Student: A lone histidine sits on a strand in this site on TusB, a sulfur relay protein from Gammaproteobacteria. What suits the surface around it?

The target sequence: MLHIISISSGHEVLFERIARGDVLLFIESAVLCLHKNSQAAQAILANNQQFEFHALQADLLARGLTADKIISGINIVDYQGFVTLTLTHKVIKTWS

The starting nanobody, numbered sequentially rather than by an antibody scheme: QVQLQESGGGLVQAGGSLRLSCAASGRTISPYDMGWYRQAPGKEREFVATIDYGGDTDYADSVKGRFTISRDNAKNTVYLQMNSLKPEDTAVYYCAAAYVTSDRSGLRDAAIWAYWGQGTQVTVSS

This is the structural model for those sequences.
């Protein structure tokens, strides 16, 4: 299942409600949660073995987040990668 | 959640050949860009070769014409065929994976790769 994440908080509750092996794509301002120094990044790192994490490149660049400033284990995808994710997952949920 | 395991490294004489394999598990590699990097003692990790999810390849100038990257999505494996090996090719070779991107120049940047293997040692003797 693909989860599109635009919320900036509540990720721990979200992680308890979704299935192991689910794919998460962070978009818009939610990509700020992936910054190495953010409090939210700790919850994401604690769950990196359960889920596959992606972030939209355009949203990272718009906020000055180069790949070296975000936590490890995040797939950085452009719009082609976003389209591929939506085409390869039949069930998509947006969290806004 | 892609786990990568390199194999096929070893000791080889200059001018010889080796084939490295990178076996992936956890997910299929078909929607992933794949790459090989290497790191010699006391040096920074350097780009060697990439193969995107569509099969398009790119090579560092130092290996172009000698090394060939390939992928077998049915076996969930990426290969690096290394021919005409030189002592300068001595390094730990790492396999890397990232979910698809259209920016091929970004694939040379080591920071964009989400998943890394443990590495396999290649030693080329004179």
């Amino acid at each position: 299942m693909l989860h599109i994440i635009s919320i900036s908080s509540g990720h721990e509750v979200l992680f308890e409600r979704i299935a192991r092996g689910d794919v998460l794509l962070f978009i818009e301002s939610a990509v700020l949660c992936l910054h190495k120094n953010s409090q939210a990044a700790q919850a994401i790192l604690a769950n990196n073995q359960q889920f596959e994490f992606h972030a939209l490149q355009a949203d990272l660049l718009a906020r000055g987040l180069t790949a070296d400033k975000i936590i490890s284990g995040i797939n950085i995808v452009d719009y082609q990668g976003f389209v591929t994710l939506t085409l390869t997952h039949k069930v998509i949920k947006t969290w806004s | 959640q892609v786990q990568l395991q390199e194999s096929g490294g070893g000791l080889v004489q200059a001018g010889g050949s080796l084939r490295l394999s990178c076996a992936a598990s956890g997910r299929t590699i078909s929607p992933y860009d794949m790459g090989w990097y290497r790191q010699a003692p006391g040096k920074e990790r350097e780009f060697v070769a990439t193969i995107d999810y569509g099969g398009d390849t790119d090579y560092a100038d130092s290996v172009k014409g000698r090394f060939t990257i390939s992928r077998d999505n049915a076996k969930n494996t990426v290969y690096l065929q290394m021919n005409s090996l030189k002592p300068e090719d001595t390094a730990v070779y790492y396999c890397a994976a990232a979910y698809v991107t259209s920016d091929r120049s970004g694939l040379r940047d080591a920071a964009i790769w989400a998943y890394w293997g443990q590495g396999t040692q290649v030693t080329v003797s004179s």

Tutor: Every structure and binding outcome here is a computer prediction, not a measurement. We compare each mutant with the template, meaning the best design so far.

Student: What happens with Arg27 to Tyr and Tyr32 to His in the binder's CDR1 loop, plus Val100 to Trp in CDR3?

Tutor: Predicted binding is weaker. Neither the starting design nor this mutant has a reliable placement on TusB, so contacts cannot say why.

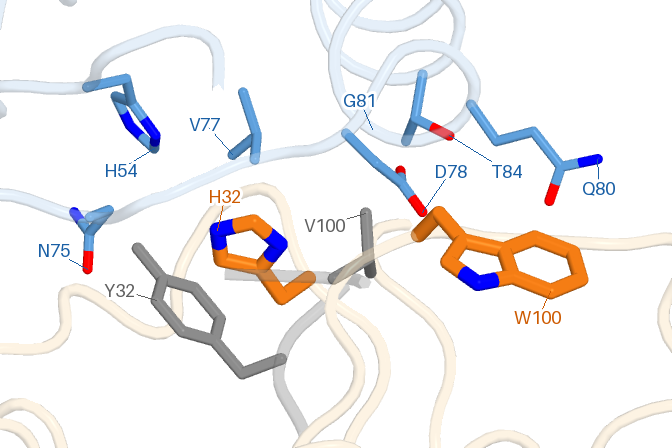
Val100 to Trp and Tyr32 to His, with old side chains gray, new ones orange, and target residues including His54, Asn75 and Gly81 blue. Throughout, dashed lines are the polar contacts of just the one model drawn; the text counts only contacts that most of the models share.

Student: And Ile29 to Leu in CDR1, with Ala98 to Gly and Val100 to Leu in CDR3?

Tutor: The predicted effect is negative. The pose remains too uncertain to interpret, and the starting design stays the template.

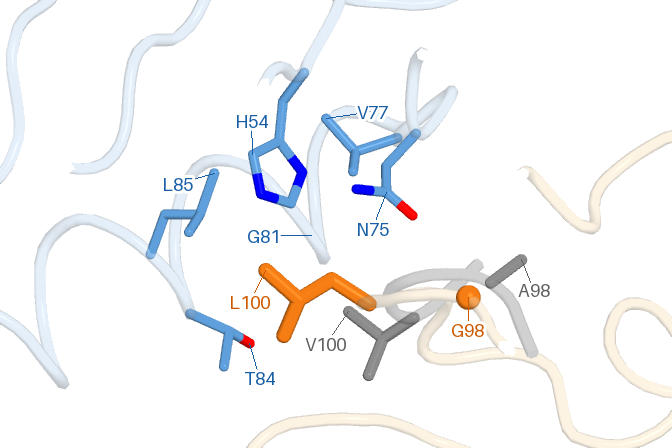
Val100 to Leu and Ala98 to Gly, with target His54, Asn75 and Thr84.

Student: Suppose Val100 to Leu comes with Pro31 to Asn and Met34 to Ala in CDR1.

Tutor: Predicted binding is stronger, and this becomes the template. A credible pose emerges, with binder Leu100 against Gly81 and Thr84 on a target helix, where glycine plausibly leaves room for a nonpolar side chain. Binder Asn31 grazes target Thr88, while Ala34 makes no lasting contact. The previous mutant also has Leu100, so leucine alone cannot take the credit.

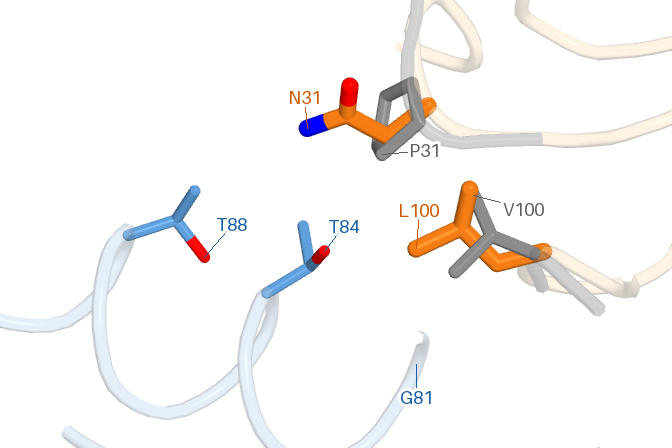
Val100 to Leu and Pro31 to Asn, with target Gly81, Thr84 and Thr88.

Student: What does Tyr99 to Val do in CDR3?

Tutor: It makes predicted binding much weaker. The template's Tyr99 lies against target His54, Asn75, Val77, Gly81 and Leu85, and its backbone hydrogen-bonds to Asn75. Valine leaves no dependable pose, probably because it is too short to span this patch of strands and helix.

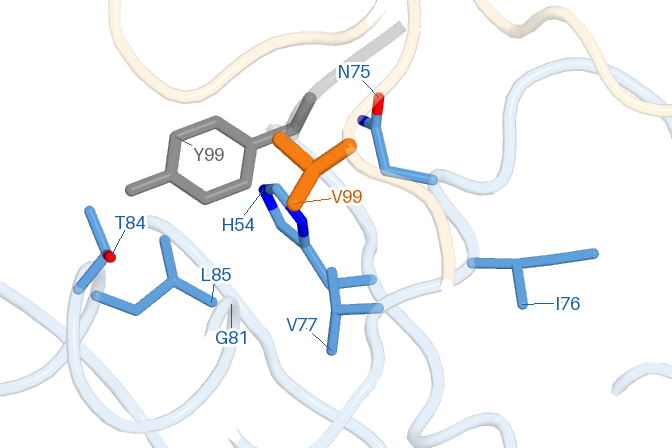
Tyr99 to Val, with target His54, Val77 and Leu85.

Student: How about Tyr32 to Phe, Leu100 to Met and, further along CDR3, Ala114 to Lys?

Tutor: The predicted effect is strongly negative, and the placement becomes uncertain. In the template, Tyr32 hydrogen-bonds to target Glu52, and Ala114 nestles against target Gly73 and Asn75. Phenylalanine lacks the bonding hydroxyl, lysine may be too long, and methionine may fit the helix differently. Any of these could matter.

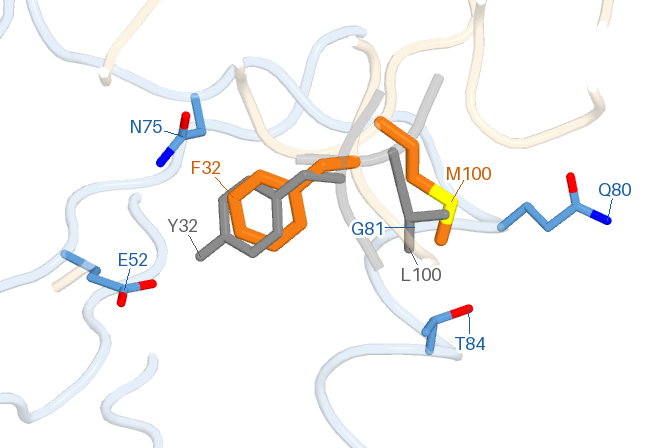
Leu100 to Met and Tyr32 to Phe, with target Glu52, Gly81 and Thr84.

Student: Arg27 to Trp, by itself?

Tutor: Predicted binding is far weaker. Binder Arg27 forms a salt bridge with target Glu52 and a hydrogen bond to the backbone of target Gly21. Tryptophan gives no trustworthy pose, suggesting that arginine's charge and flexible reach matter here.

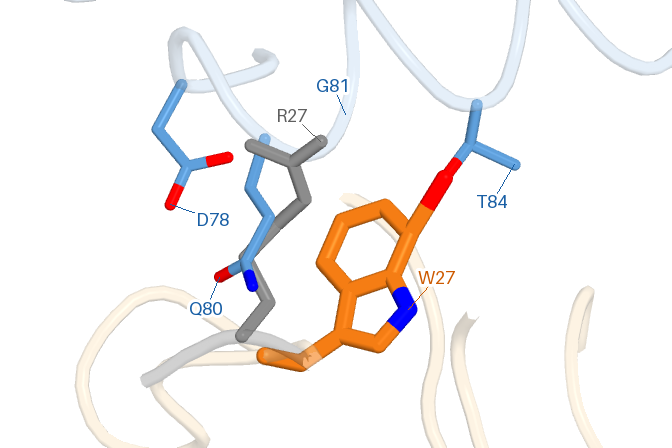
Arg27 to Trp, with the template overlaid on the mutant's pose near target Asp78, Gln80 and Thr84.

Student: What about Tyr99 to Trp, Thr101 to Ser and Ser102 to Gly, all in CDR3?

Tutor: Predicted binding is essentially unchanged, so the template stays. Trp99 keeps tyrosine's contacts and adds target Thr84. Ser101 and the Gly102 backbone hydrogen-bond to target Asp78, which the old pair hardly touches. However, Leu100 loses its helix contacts, and Tyr53 in CDR2 loses a hydrogen bond to target Gln80. Gains and losses may cancel.

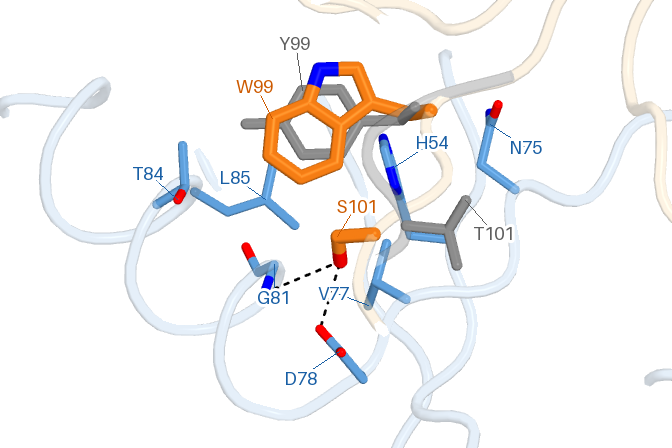
Tyr99 to Trp and Thr101 to Ser, with target His54, Asp78 and Thr84.

Student: And Tyr32 to His, Ser102 to Arg and Ala114 to Leu?

Tutor: That mutant has much weaker predicted binding and no settled pose. Histidine may not reach target Glu52 as tyrosine does, while arginine could crowd the target's Asp78 region and leucine its Gly73 and Asn75. Their effects cannot be separated.

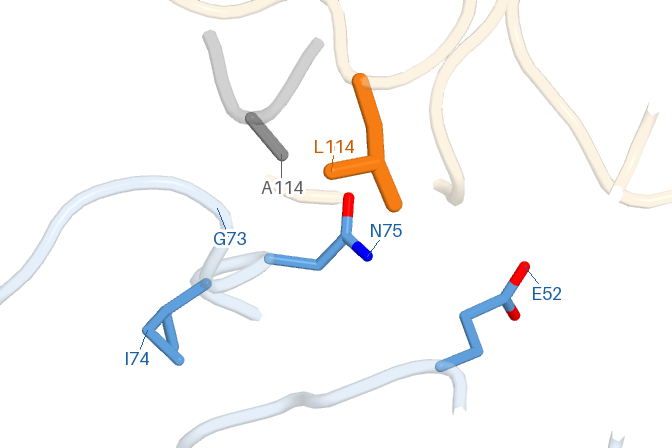
Ala114 to Leu, with target Gly73, Ile74 and Asn75.

Student: What comes of Tyr99 to Phe, Ser102 to Tyr and Ala111 to Glu, also in CDR3?

Tutor: A large negative predicted effect. The template's Ala111 rests on target Ala67, and its Ser102 brushes target Asp78. Both grow while position 99 keeps its ring but loses its hydroxyl. Without a reliable new pose, the cause stays open.

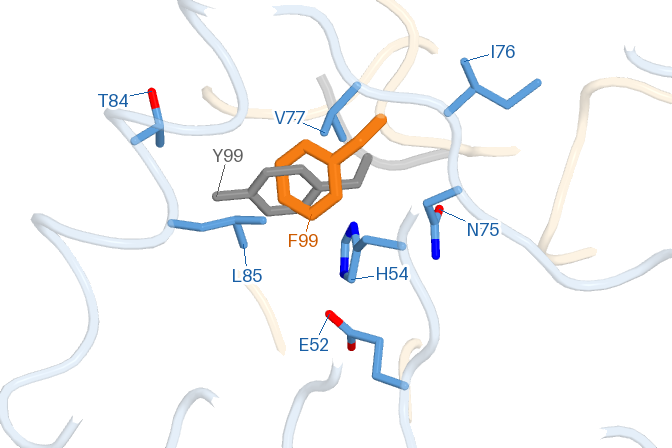
Tyr99 to Phe, with target His54, Asn75 and Leu85.

Student: Tyr99 to Gly alone?

Tutor: Predicted binding is far weaker, with the placement in doubt. Glycine could still make the backbone hydrogen bond to target Asn75, but has nothing to cover His54, Val77 and Leu85. As with valine, this suggests that side-chain packing is needed.

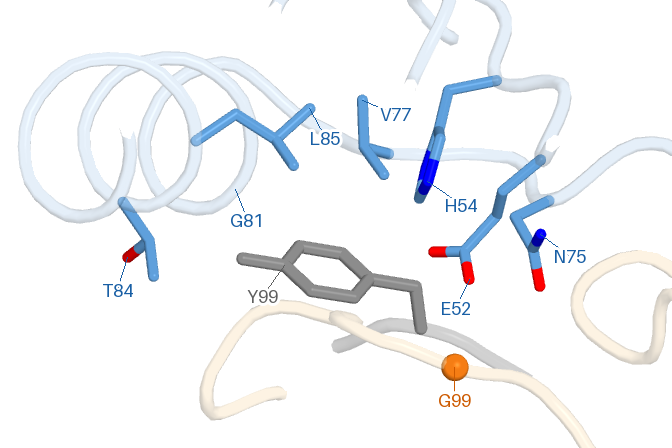
Tyr99 to Gly, with target His54, Val77 and Leu85.

Student: How do Arg27 to Gln, Tyr32 to Arg and Ala98 to Phe fare?

Tutor: Their predicted effect is sharply negative, and no clear pose remains. Both CDR1 partners of target Glu52 change, and a bulky ring replaces an alanine that just skims target Asn75. In this combination, a positive charge at 32 apparently cannot stand in for the original pair.

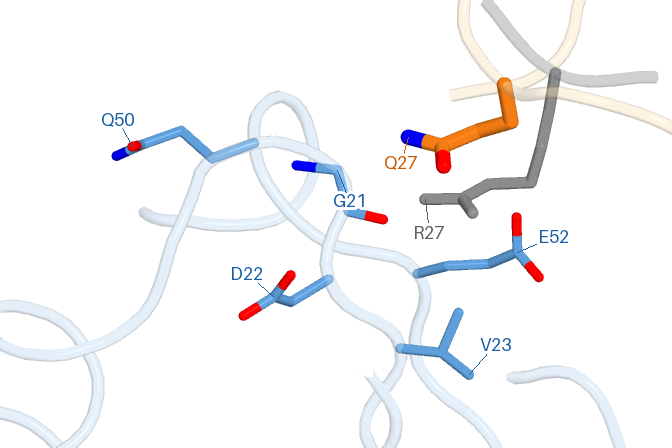
Arg27 to Gln, with target Gly21, Asp22 and Glu52.

Student: What if Tyr99 to Trp and Thr101 to Ser come with Ala111 to Glu?

Tutor: Predicted binding is much stronger, making this the template. Trp99 trades target Val77 for Thr84, keeps the other contacts, and adds a hydrogen bond to the Gly81 backbone, presumably through its indole NH. Ser101 bonds to target Asp78, where threonine has no steady contact, and Glu111 lies against target Asp68 instead of Ala67. Binder Leu100 and Ser102 now reach target Gln80, and the Ser102 backbone bonds to Asp78.

The earlier Trp99 and Ser101 mutant differs only in having Gly102 and Ala111. Keeping Ser102, gaining Glu111, or both therefore matters. Serine may steady the loop, while a glutamate beside an aspartate offers no obvious explanation.

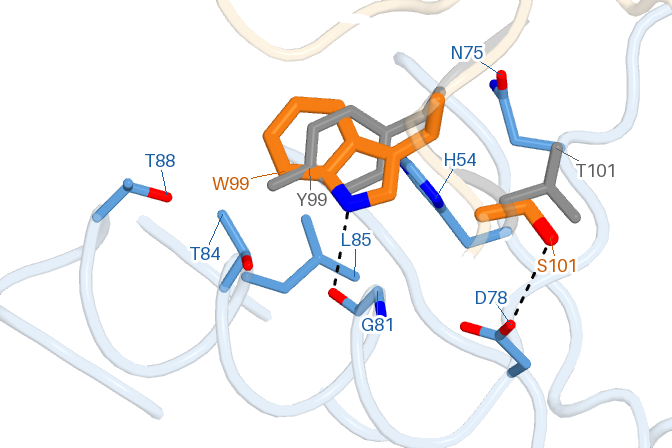
Tyr99 to Trp and Thr101 to Ser, with target His54, Asp78 and Gly81.

Student: From there, what about Ala98 to Pro, Leu100 to Ile and Ser102 to Arg?

Tutor: The predicted effect is strongly negative, leaving no convincing pose. Proline may distort the backbone beside Trp99, isoleucine branches differently against the target helix, and arginine replaces a small hydroxyl bonded to target Asp78. No single cause is isolated.

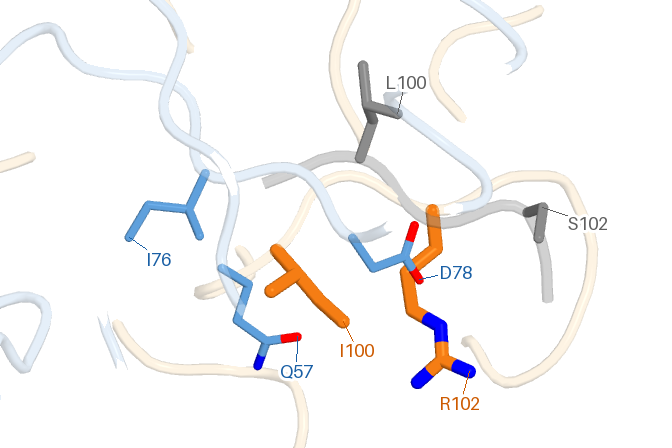
Leu100 to Ile and Ser102 to Arg, with the template overlaid on the mutant's pose near target Gln57, Ile76 and Asp78.

Student: And Ala98 to Asn, Ser101 to Tyr and Ser102 to Gly?

Tutor: Together they give far weaker predicted binding and an uncertain placement. Both serines that bond to target Asp78 are gone, which may explain it, though the larger residue at 98, near target Asn75, could contribute.

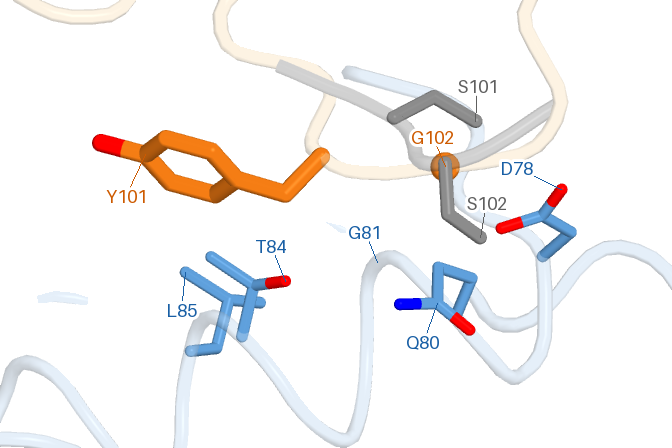
Ser101 to Tyr and Ser102 to Gly, with the template overlaid on the mutant's pose near target Asp78, Gln80 and Gly81.

Student: What of Trp99 to Tyr, Leu100 to Val and Ser101 to Ile?

Tutor: Predicted binding is much weaker, and the pose unreliable. The indole that bonds to target Gly81 and a hydroxyl that bonds to Asp78 disappear, while valine has less reach toward the helix. Tyr99 supports a pose in an earlier template, so the other substitutions may share the blame.

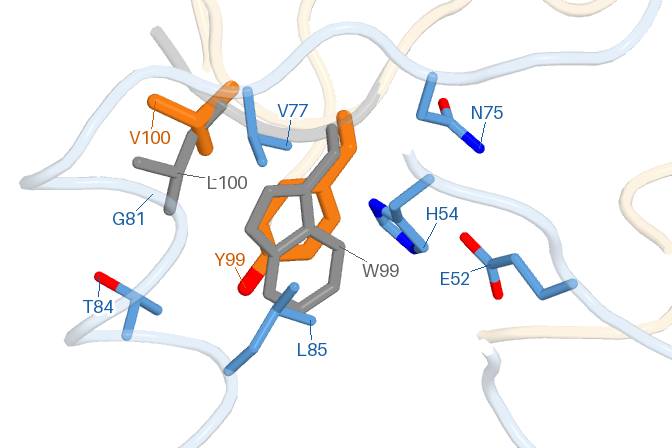
Trp99 to Tyr and Leu100 to Val, with target His54, Gly81 and Thr84.

Student: Gly106 to Arg, in CDR3?

Tutor: The predicted effect is positive, and this mutant becomes the template. Gly106 has no persistent target contact, whereas Arg106 hydrogen-bonds to the backbone of target Ile76. Its long side chain seems to bring a donor within reach of a carbonyl. Despite the site's acidic residues, Arg106 shows no salt bridge.

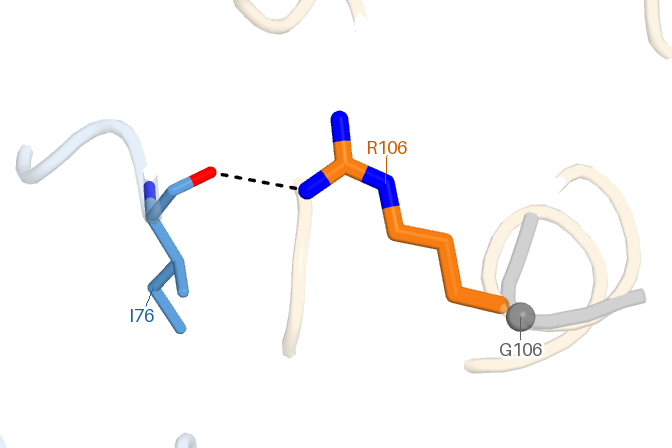
Gly106 to Arg, with target Ile76.

Student: And Leu100 to Asp?

Tutor: Predicted binding becomes far weaker. Leucine lies against target Gln80, Gly81 and Thr84, whereas aspartate leaves no dependable pose. It probably sacrifices nonpolar packing and introduces a charge that is costly to bury.

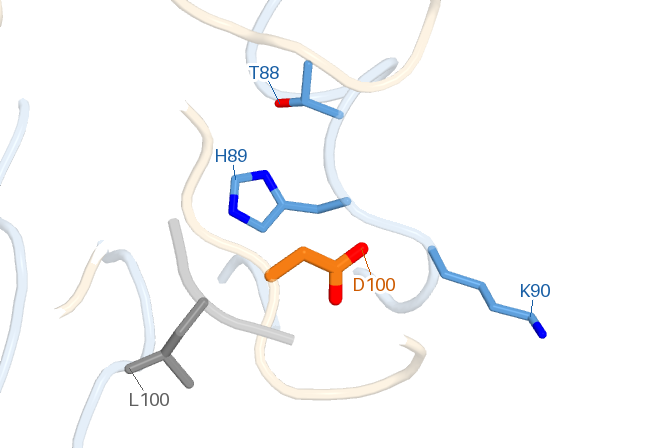
Leu100 to Asp, with the template overlaid on the mutant's pose near target Thr88, His89 and Lys90.

Student: Which design comes out best overall?

Tutor: The template carrying Pro31 to Asn, Met34 to Ala, Tyr99 to Trp, Val100 to Leu, Thr101 to Ser, Gly106 to Arg and Ala111 to Glu. Its predicted binding is far stronger than the starting design's, and its interface is modelled with confidence.

Its sequence: QVQLQESGGGLVQAGGSLRLSCAASGRTISNYDAGWYRQAPGKEREFVATIDYGGDTDYADSVKGRFTISRDNAKNTVYLQMNSLKPEDTAVYYCAAAWLSSDRSRLRDAEIWAYWGQGTQVTVSS

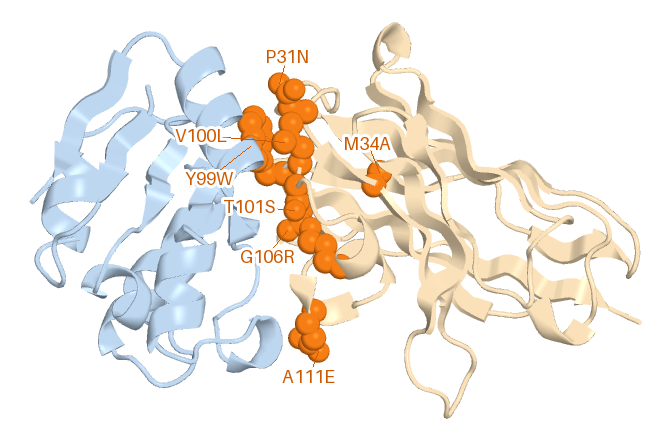
The whole final complex, with the target pale blue, the binder pale orange, and side chains that differ from the start as orange spheres.

Student: So what does TusB want from a binder?

Tutor: The predictions favor a large aromatic at binder position 99, tryptophan in the best design, spanning target His54, Asn75 and the helix around Gly81, with leucine at 100 against that helix. They favor small hydrogen-bonding residues at 101 and 102 for target Asp78, arginine at 106 for the Ile76 backbone, and binder Arg27 and Tyr32 for target Glu52.

Around this core, binder Tyr115 bonds to target Glu52 and Asn75, Tyr53 to target Gln80, and framework Gln1 to the target's Gln49 backbone. The binder's small Ala114 fits against target Gly73 and Asn75, and its Glu111 against target Ala67 and Asp68.

The clearest things to avoid are a small residue at 99, aspartate at 100 and tryptophan at 27. Bulk at 98, 101, 102 or 114 and replacement of Tyr32 also accompany weaker predicted binding, but that evidence comes only from combined substitutions.